# Shaping a minibinder for a peptidyl-prolyl isomerase

A tryptophan marks the site on our target, a peptidyl-prolyl cis-trans isomerase. It forms a pocket with tyrosine and phenylalanine side chains, bordered by loops that carry both hydrophobic and charged residues.

The target sequence: MATTTPSGLQIDDVQTGSGAEAKAGRSVQVHYTGWLHDPKAPNGRGQKFDSSKDRNDPFEFSLGAGMVIRGWDEGVQGMKEGGVRVLTIPAELGYGARGAGGVIPPNATLVFEVELLKA

The starting binder, a helical protein of 70 residues: MSKEEAERKIKEIISRYVKKEISPEEMMKLIREVIRKYGLTRKEAEDMIMKGFDEAGSGTPLPMLYAILQ

Predicted complex (target, then binder):
Amino acid sequence: MATTTPSGLQIDDVQTGSGAEAKAGRSVQVHYTGWLHDPKAPNGRGQKFDSSKDRNDPFEFSLGAGMVIRGWDEGVQGMKEGGVRVLTIPAELGYGARGAGGVIPPNATLVFEVELLKA
Amino acid sequence: MSKEEAERKIKEIISRYVKKEISPEEMMKLIREVIRKYGLTRKEAEDMIMKGFDEAGSGTPLPMLYAILQ
């Protein structure tokens, strides 16, 4: 069931995990795939721009520490190991008006599928 | 000195991170110090970071890239 937080972040828990819970202040490890949001594409998933799965390299970060875009620091909290969330992230919680690396255009809404591997 | 030197330092820091010799937090701290010391623009730093990850064979974790540049 998809919800939208006060920040404008949309969270869809597509699979609820059963293990440890991701909490701010803790290190977490995820696999993810990111797409530019496209309302005409299936599930809003337009052009893929990044995936840790393509590198076979799970991504580790300190949750809630500003080490990732704000939509992730908010949206990964509360996931349990084995869980999968789809995050639809407005530009203000992603890469803003500047975008990133010639890959993310200005003011882009993003869709991320995030699988929590370790919490 | 030069932005060539800054690029060399950033690549070394990223190589250490990819090899798991330093934490993501330490990598971010060290890269920010290089950006500040050498007066890199946001675009220059972004390009150097992405190139450093490409050379290390890792690909750039884009969710982290934005945070490094803050």
């Amino acid at each position: 069931m998809a919800t939208t937080t006060p920040s404008g972040l949309q969270i869809d828990d597509v699979q609820t995990g059963s293990g440890a819970e991701a909490k701010a202040g803790r290190s977490v490890q995820v696999h993810y795939t990111g797409w530019l949001h496209d309302p005409k594409a299936p599930n809003g998933r337009g052009q893929k721009f990044d995936s840790s799965k393509d590198r076979n390299d799970p991504f580790e970060f300190s949750l809630g520490a500003g080490m990732v875009i704000r939509g992730w620091d908010e949206g990964v909290q509360g996931m349990k190991e084995g869980g999968v969330r789809v995050l639809t992230i407005p530009a203000e919680l992603g890469y803003g008006a500047r975008g990133a690396g010639g890959v993310i255009p200005p003011n882009a809404t993003l869709v991320f599928e995030v699988e929590l591997l370790k919490a | 000195m030069s932005k060539e030197e800054a690029e060399r330092k950033i690549k070394e820091i990223i190589s250490r991170y990819v090899k798991k010799e330093i934490s993501p937090e330490e990598m971010m701290k060290l890269i920010r110090e290089v950006i500040r010391k050498y007066g890199l623009t946001r675009k220059e730093a972004e390009d150097m970071i992405m190139k450093g990850f490409d050379e290390a064979g890792s690909g750039t974790p884009l969710p982290m890239l934005y945070a490094i540049l803050q």

Every structure and every verdict on binding here comes from computation, and none from experiment. Each step makes substitutions in the incumbent, the best binder so far, and they carry forward only if the variant displaces it.

## Step 1: Arg42Gln/Pro63Phe

Binder Arg42, on helix 3, lies against the like-charged target Arg98. Pro63, on helix 4, nestles among target Tyr32, Val68, Trp72 and Phe112 and shares a backbone hydrogen bond with Ile69. If we introduce Arg42Gln/Pro63Phe, we see looser predicted binding, and the starting design stays. The variant cannot be placed reliably on the target. Phenylalanine may overfill the pocket, but we cannot separate the two substitutions.

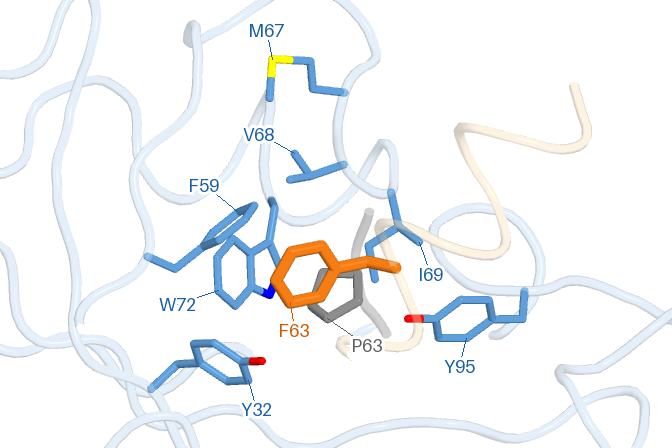
Pro63Phe, with the old side chain in gray, the new one in orange, and target residues including Tyr32, Ile69 and Trp72 in blue. Dashes in these pictures mark polar contacts in a single prediction; the text counts only contacts that most of the models share.

## Step 2: Arg42Pro/Lys43Asp

While binder Arg42 crowds target Arg98, its neighbour Lys43 has no lasting contact. Carrying Arg42Pro/Lys43Asp, the modelled complex appears more stable, and this variant becomes the incumbent.

The Pro42 backbone hydrogen-bonds to target Arg98, and both Asp43 and the binder's existing Glu46 form salt bridges with it, although binder Leu62 loses touch with target Val103. The pair probably helps by turning charge repulsion into attraction.

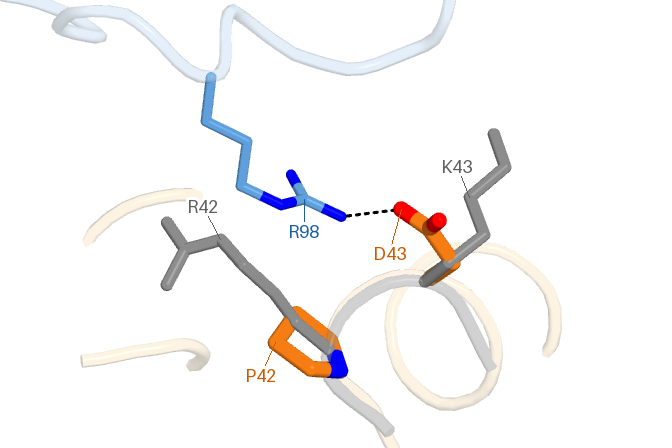
Arg42Pro/Lys43Asp beside target Arg98.

## Step 3: Met28Asn/Leu62Ala

Binder Met28, on helix 2, rests on target Met67. Leu62, on helix 4, lies against target Phe49, Asp50 and Tyr95. Predicted binding after Met28Asn/Leu62Ala is weaker, so the pair is dropped.

Asn28 only grazes target Gly66 and Met67. Ala62 keeps the backbone hydrogen bonds to target Asp50 and Tyr95 but no longer packs against the tyrosine. The salt bridge from binder Lys20 to target Asp57 also goes. Both substitutions remove hydrophobic surface, which is the likely cost.

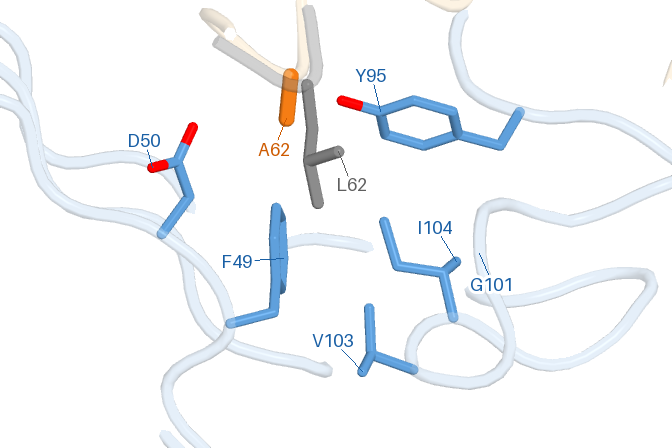
Leu62Ala among target residues including Phe49, Asp50 and Tyr95.

## Step 4: Arg32Met/Thr60Leu

Binder Arg32, on helix 2, brushes target Gly66, and the loop residue Thr60 just reaches target Asp50 and Arg55. With Arg32Met/Thr60Leu introduced, we get looser computed binding, and the incumbent stands. Met32 has no steady partner, while Leu60 skims target Tyr32, Asp50 and Arg55. Perhaps the new hydrophobic groups are too poorly buried to replace polar ones.

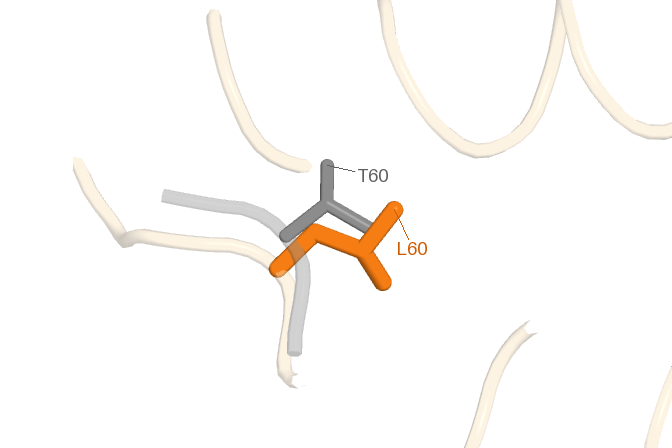
Thr60Leu, with no target residue near enough to be drawn.

## Step 5: Arg32Lys

Here binder Arg32, with its glancing contact to target Gly66, is exchanged for another positive residue. Carrying Arg32Lys, the predicted complex appears more stable than the incumbent and takes its place. Lys32 makes no persistent contact with the target, so the contacts do not explain the gain.

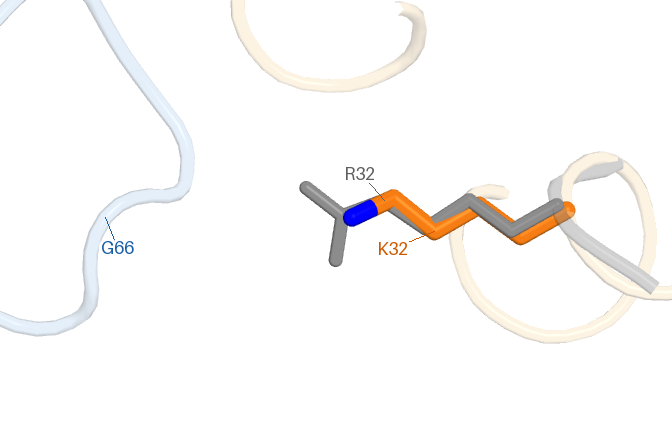
Arg32Lys near target Gly66.

## Step 6: Glu46Val/Pro63Gly

Binder Glu46, on helix 3, pairs with target Arg98 and hydrogen-bonds to the Gly101 backbone, while Pro63 occupies the aromatic pocket. Binding after Glu46Val/Pro63Gly is predicted to be far weaker, and neither is kept.

No trustworthy arrangement of the complex emerges. Valine cannot make the glutamate's polar interactions, and glycine has no ring to fill the pocket, so either or both could be responsible.

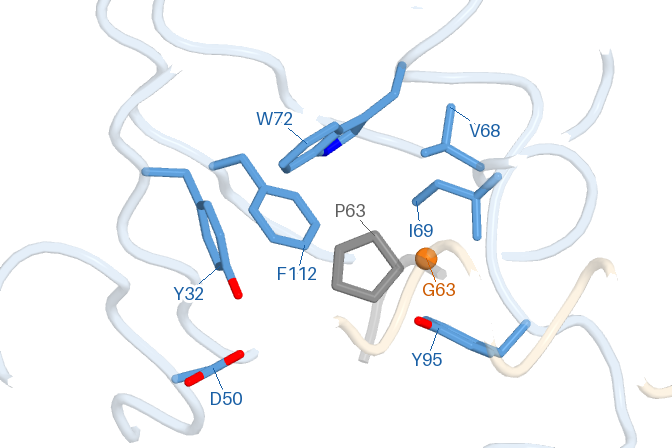
Pro63Gly amid target residues including Tyr32, Trp72 and Phe112.

## Step 7: Pro63Ser

Now binder Pro63 changes alone, giving up the ring that meets target Tyr32, Val68, Trp72 and Phe112. If we introduce Pro63Ser, the prediction is looser binding, so proline stays.

Ser63 hydrogen-bonds to the target's Ile69 backbone and, through its own backbone, to Tyr95, but the pocket packing is gone. It seems that polar contacts cannot make up for a compact, nonpolar ring against these aromatic walls.

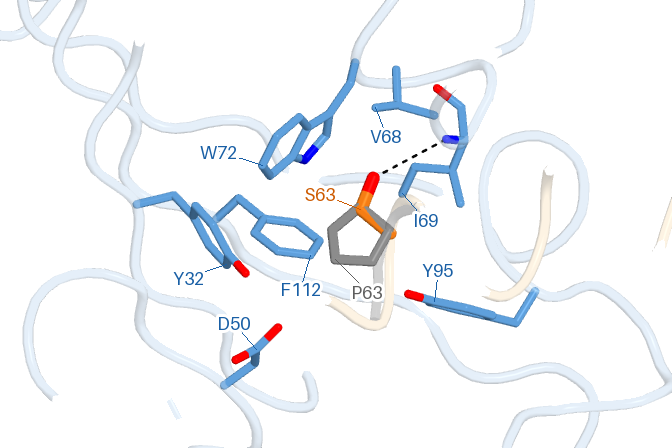
Pro63Ser with target residues including Ile69, Trp72 and Tyr95.

## Step 8: Pro63Tyr/Ala67Val

One helical turn beyond the pocket-bound Pro63, binder Ala67 sits against target Met67 and Val68. Carrying Pro63Tyr/Ala67Val, the modelled complex appears far less stable than the incumbent, and the pair is set aside. The binder's position is too uncertain for us to read contacts. Both side chains grow in close quarters, so crowding is a reasonable guess.

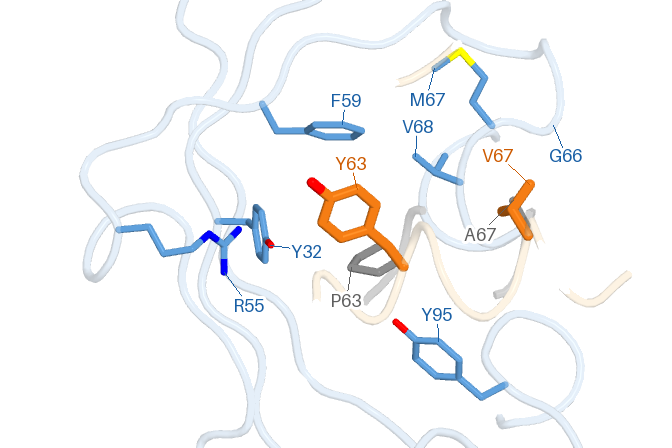
Pro63Tyr/Ala67Val with target residues including Tyr32, Met67 and Val68.

## Step 9: Ala67Tyr

This time only binder Ala67 changes, replacing the methyl group beside target Met67 and Val68 with an aromatic side chain. Computed binding after Ala67Tyr is far weaker, and the incumbent holds.

Tyr67 lies on target Gly66 and Met67 and no longer on Val68. Binder Pro24 also loses target Met67, and binder Leu62 loses its packing against target Tyr95. The ring may be too bulky to let helix 4 seat as before.

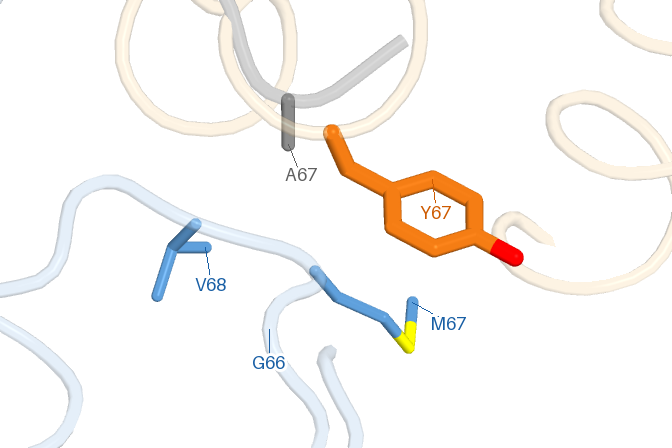
Ala67Tyr against target Gly66, Met67 and Val68.

## Step 10: Thr60Val/Leu62Val

Binder Thr60 lightly touches target Asp50 and Arg55, while Leu62 leans on target Phe49, Asp50 and Tyr95. If we make Thr60Val/Leu62Val, we see looser modelled binding, so both are discarded. The valines keep essentially the same partners, leaving no clear cause in the contacts. A β-branched residue at 62 may suit the helix less well.

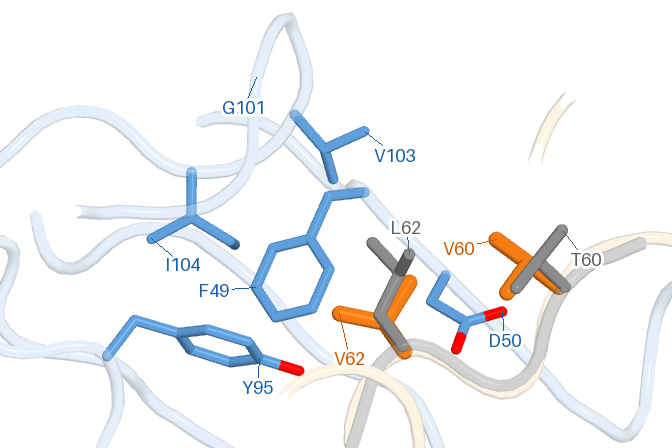
Thr60Val/Leu62Val with target residues including Phe49, Asp50 and Tyr95.

## Step 11: Leu69Arg

Binder Leu69, near the end of helix 4, makes only marginal contact with target Arg98. Carrying Leu69Arg, the complex is predicted to be less stable, and leucine remains.

Arg69 gains a hydrogen bond to the target's Gly99 backbone but brings positive charge against Arg98. That target arginine loses its salt bridge to binder Glu46 and its hydrogen bond to binder Pro42. Repulsion probably upsets the network formed in step 2.

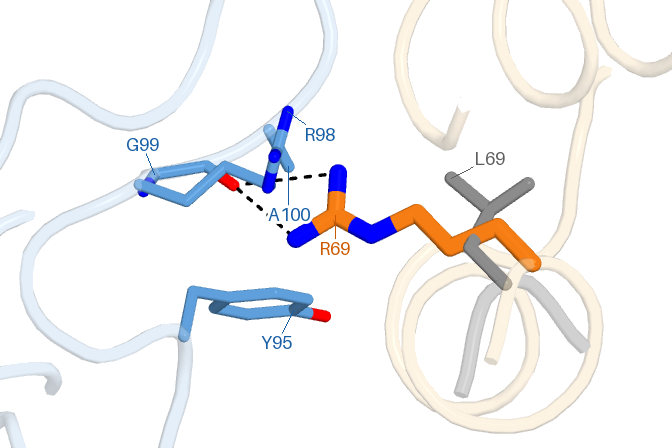
Leu69Arg beside target Tyr95, Arg98, Gly99 and Ala100.

## Step 12: Glu25Ala/Ser58Ile

Binder Glu25, on helix 2, hydrogen-bonds to target Ser62 and lies along Met67. In the binder's loop, Ser58 grazes target Arg55. Expected binding after Glu25Ala/Ser58Ile is far weaker, and the incumbent is unchanged.

Ala25 still touches target Met67 but cannot make the hydrogen bond, and Ile58 presses on target Arg55. The binder's Pro24 and Leu62 lose the same packing as in step 9. The missing hydrogen bond, the added bulk in the loop, or both may be to blame.

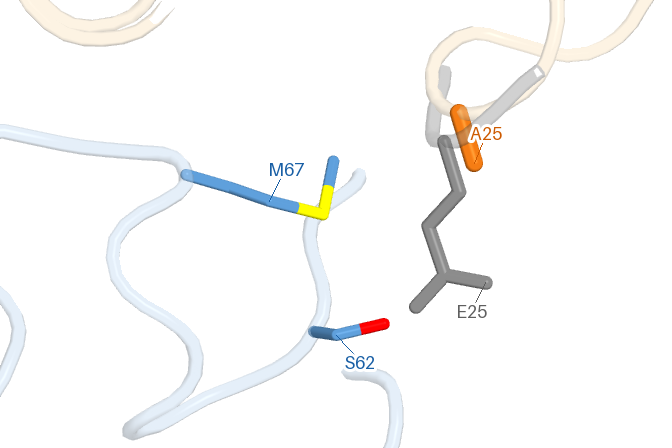
Glu25Ala near target Ser62 and Met67.

## Step 13: Tyr17Trp/Thr60Ser

Both binder positions are peripheral: Tyr17, on helix 1, just reaches target Phe59, and Thr60 skirts target Asp50 and Arg55. Introducing Tyr17Trp/Thr60Ser gives much looser predicted binding, so neither carries forward.

Trp17 finds no stable contact, Ser60 stays at the fringe, and binder Met50 comes away from target Gly101. These modest changes do not account for so large a drop.

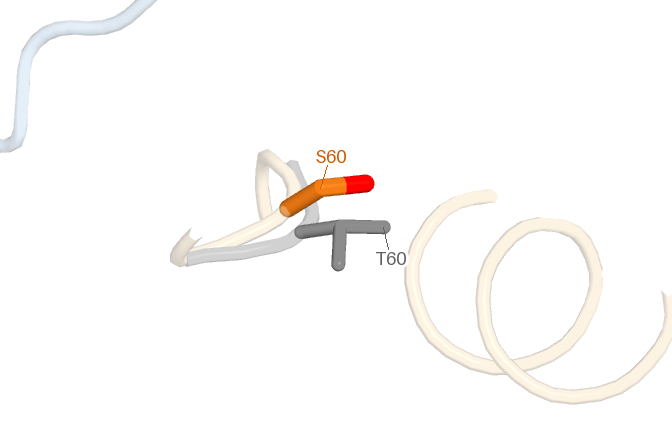
Thr60Ser, with no target residue within drawing distance.

## Step 14: Gly59Ala

Gly59, in the loop before the binder's helix 4, sits just within reach of target Arg55. Carrying Gly59Ala, the computed complex appears less stable, and glycine is retained.

The new methyl group meets target Arg55, but packing is lost between binder Pro24 and target Met67, and between binder Leu62 and target Tyr95. The loop may need a backbone conformation that glycine adopts more easily.

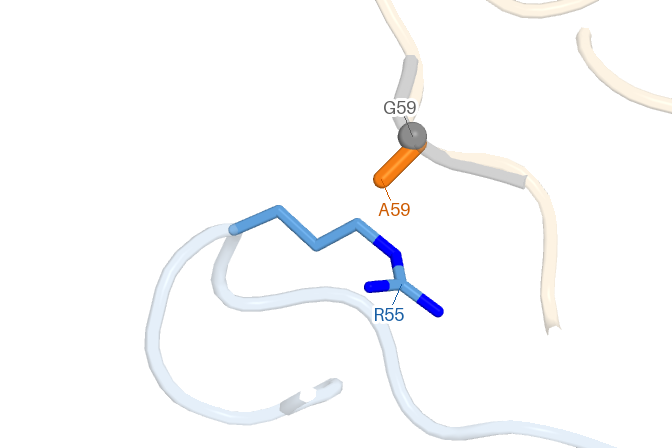
Gly59Ala next to target Arg55.

## Step 15: Tyr66Pro/Ala67Gly

On helix 4, binder Tyr66 lies against target Ile69 and Tyr95, and binder Ala67 against target Met67 and Val68. Predicted binding after Tyr66Pro/Ala67Gly is far stronger, making this the incumbent.

Pro66 keeps the tyrosine's partners, while Gly67 only brushes target Gly66 and Met67. Binder Leu62 shifts its packing from target Tyr95 to Val103, and binder Pro63 lets go of target Val68. Proline and glycine usually destabilize helices, but here smaller residues or an altered backbone may let the segment settle more comfortably. Neither substitution is tested alone, so the credit belongs to the pair.

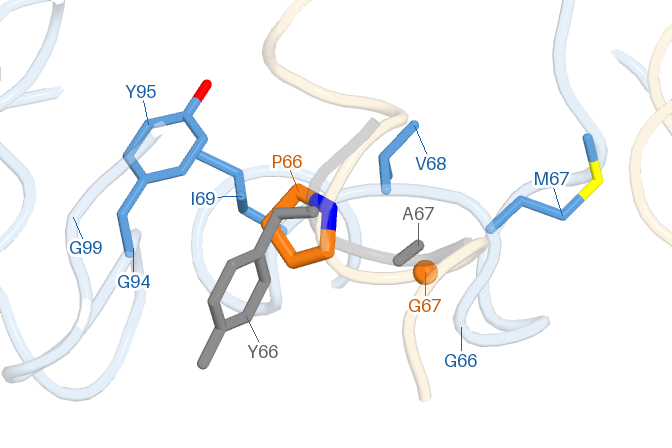
Tyr66Pro/Ala67Gly with target residues including Gly66, Met67, Ile69 and Tyr95.

## Step 16: Pro24Phe

In the incumbent, Pro24 on helix 2 rests against target Glu60. If we introduce Pro24Phe, the modelled binding is looser, and we keep proline. Phe24 reaches target Phe59, Phe61 and Met67, but binder Met64 loses its hold on Phe59. The new ring may compete for a surface that the binder already uses.

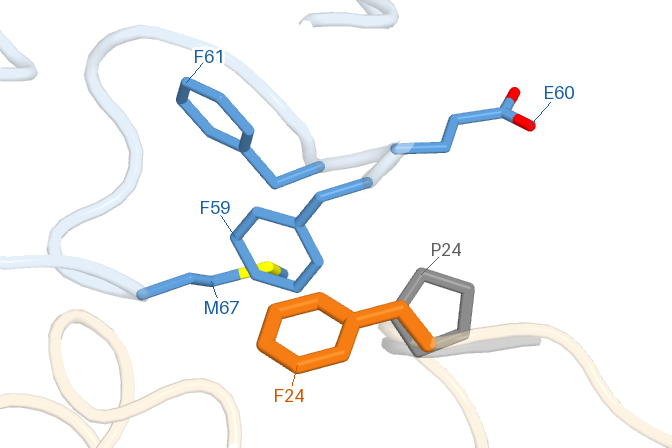
Pro24Phe among target Phe59, Glu60, Phe61 and Met67.

## Step 17: Glu25Lys/Met28Gln

Binder Glu25 hydrogen-bonds to target Ser62 and, together with binder Met28, covers target Met67. Carrying Glu25Lys/Met28Gln, the predicted complex appears less stable than the incumbent, and the pair is rejected.

Lys25 scarcely reaches either target residue, though Gln28 stays against Met67 and hydrogen-bonds to its backbone. That new bond apparently fails to offset the loss of the glutamate's contacts and a more polar covering for the methionine.

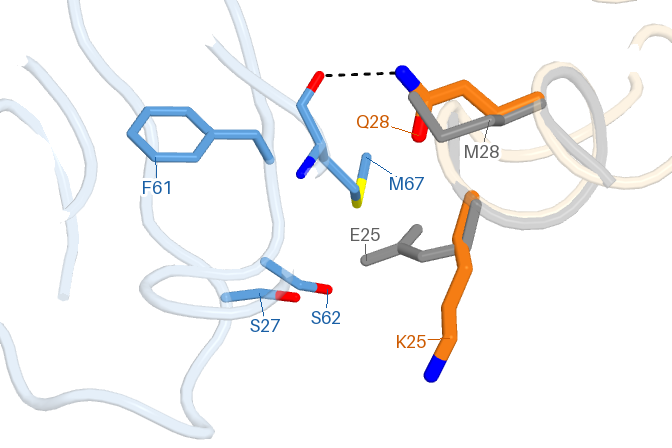
Glu25Lys/Met28Gln near target Ser27, Phe61, Ser62 and Met67.

## What this target wants

The best design is the one from step 15. It carries Arg32Lys/Arg42Pro/Lys43Asp/Tyr66Pro/Ala67Gly and is predicted to bind far better than the start, with a confidently modelled interface.

Its sequence: MSKEEAERKIKEIISRYVKKEISPEEMMKLIKEVIRKYGLTPDEAEDMIMKGFDEAGSGTPLPMLPGILQ

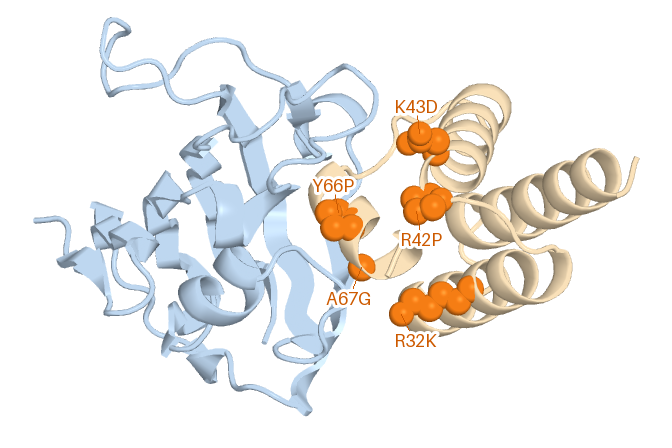
The whole final complex, with the target in pale blue, the binder in pale orange, and side chains that differ from the start as orange spheres.

At the centre, the predictions favor proline at binder position 63, against target Tyr32, Trp72 and Phe112. Serine alone does worse there, as do the pairs containing glycine or an aromatic residue. Hydrophobic binder residues surround it: Leu62 lies on target Phe49 and Val103, with backbone hydrogen bonds to Asp50 and Tyr95, while the binder's Pro61 and Met64 cover target Phe59. Further along helix 4, the favored combination is compact, with proline at 66 and glycine at 67.

Around the rim, the predictions favor acidic partners for target Arg98, supplied by binder Asp43 and Glu46 alongside Pro42. They also favor keeping binder Glu25 and Met28 over target Ser62 and Met67, although that evidence comes from paired substitutions. Binder Lys20 adds a salt bridge to target Asp57, and lysine is preferred to arginine at binder position 32 for no evident reason.

The predictions argue against positive charge near target Arg98, bulky rings at binder positions 24 and 67, and shorter side chains at 62. The binder's Ser58, Gly59 and Thr60 also seem best left alone, since every variant that alters this loop is predicted to bind more weakly, however lightly these residues touch the target.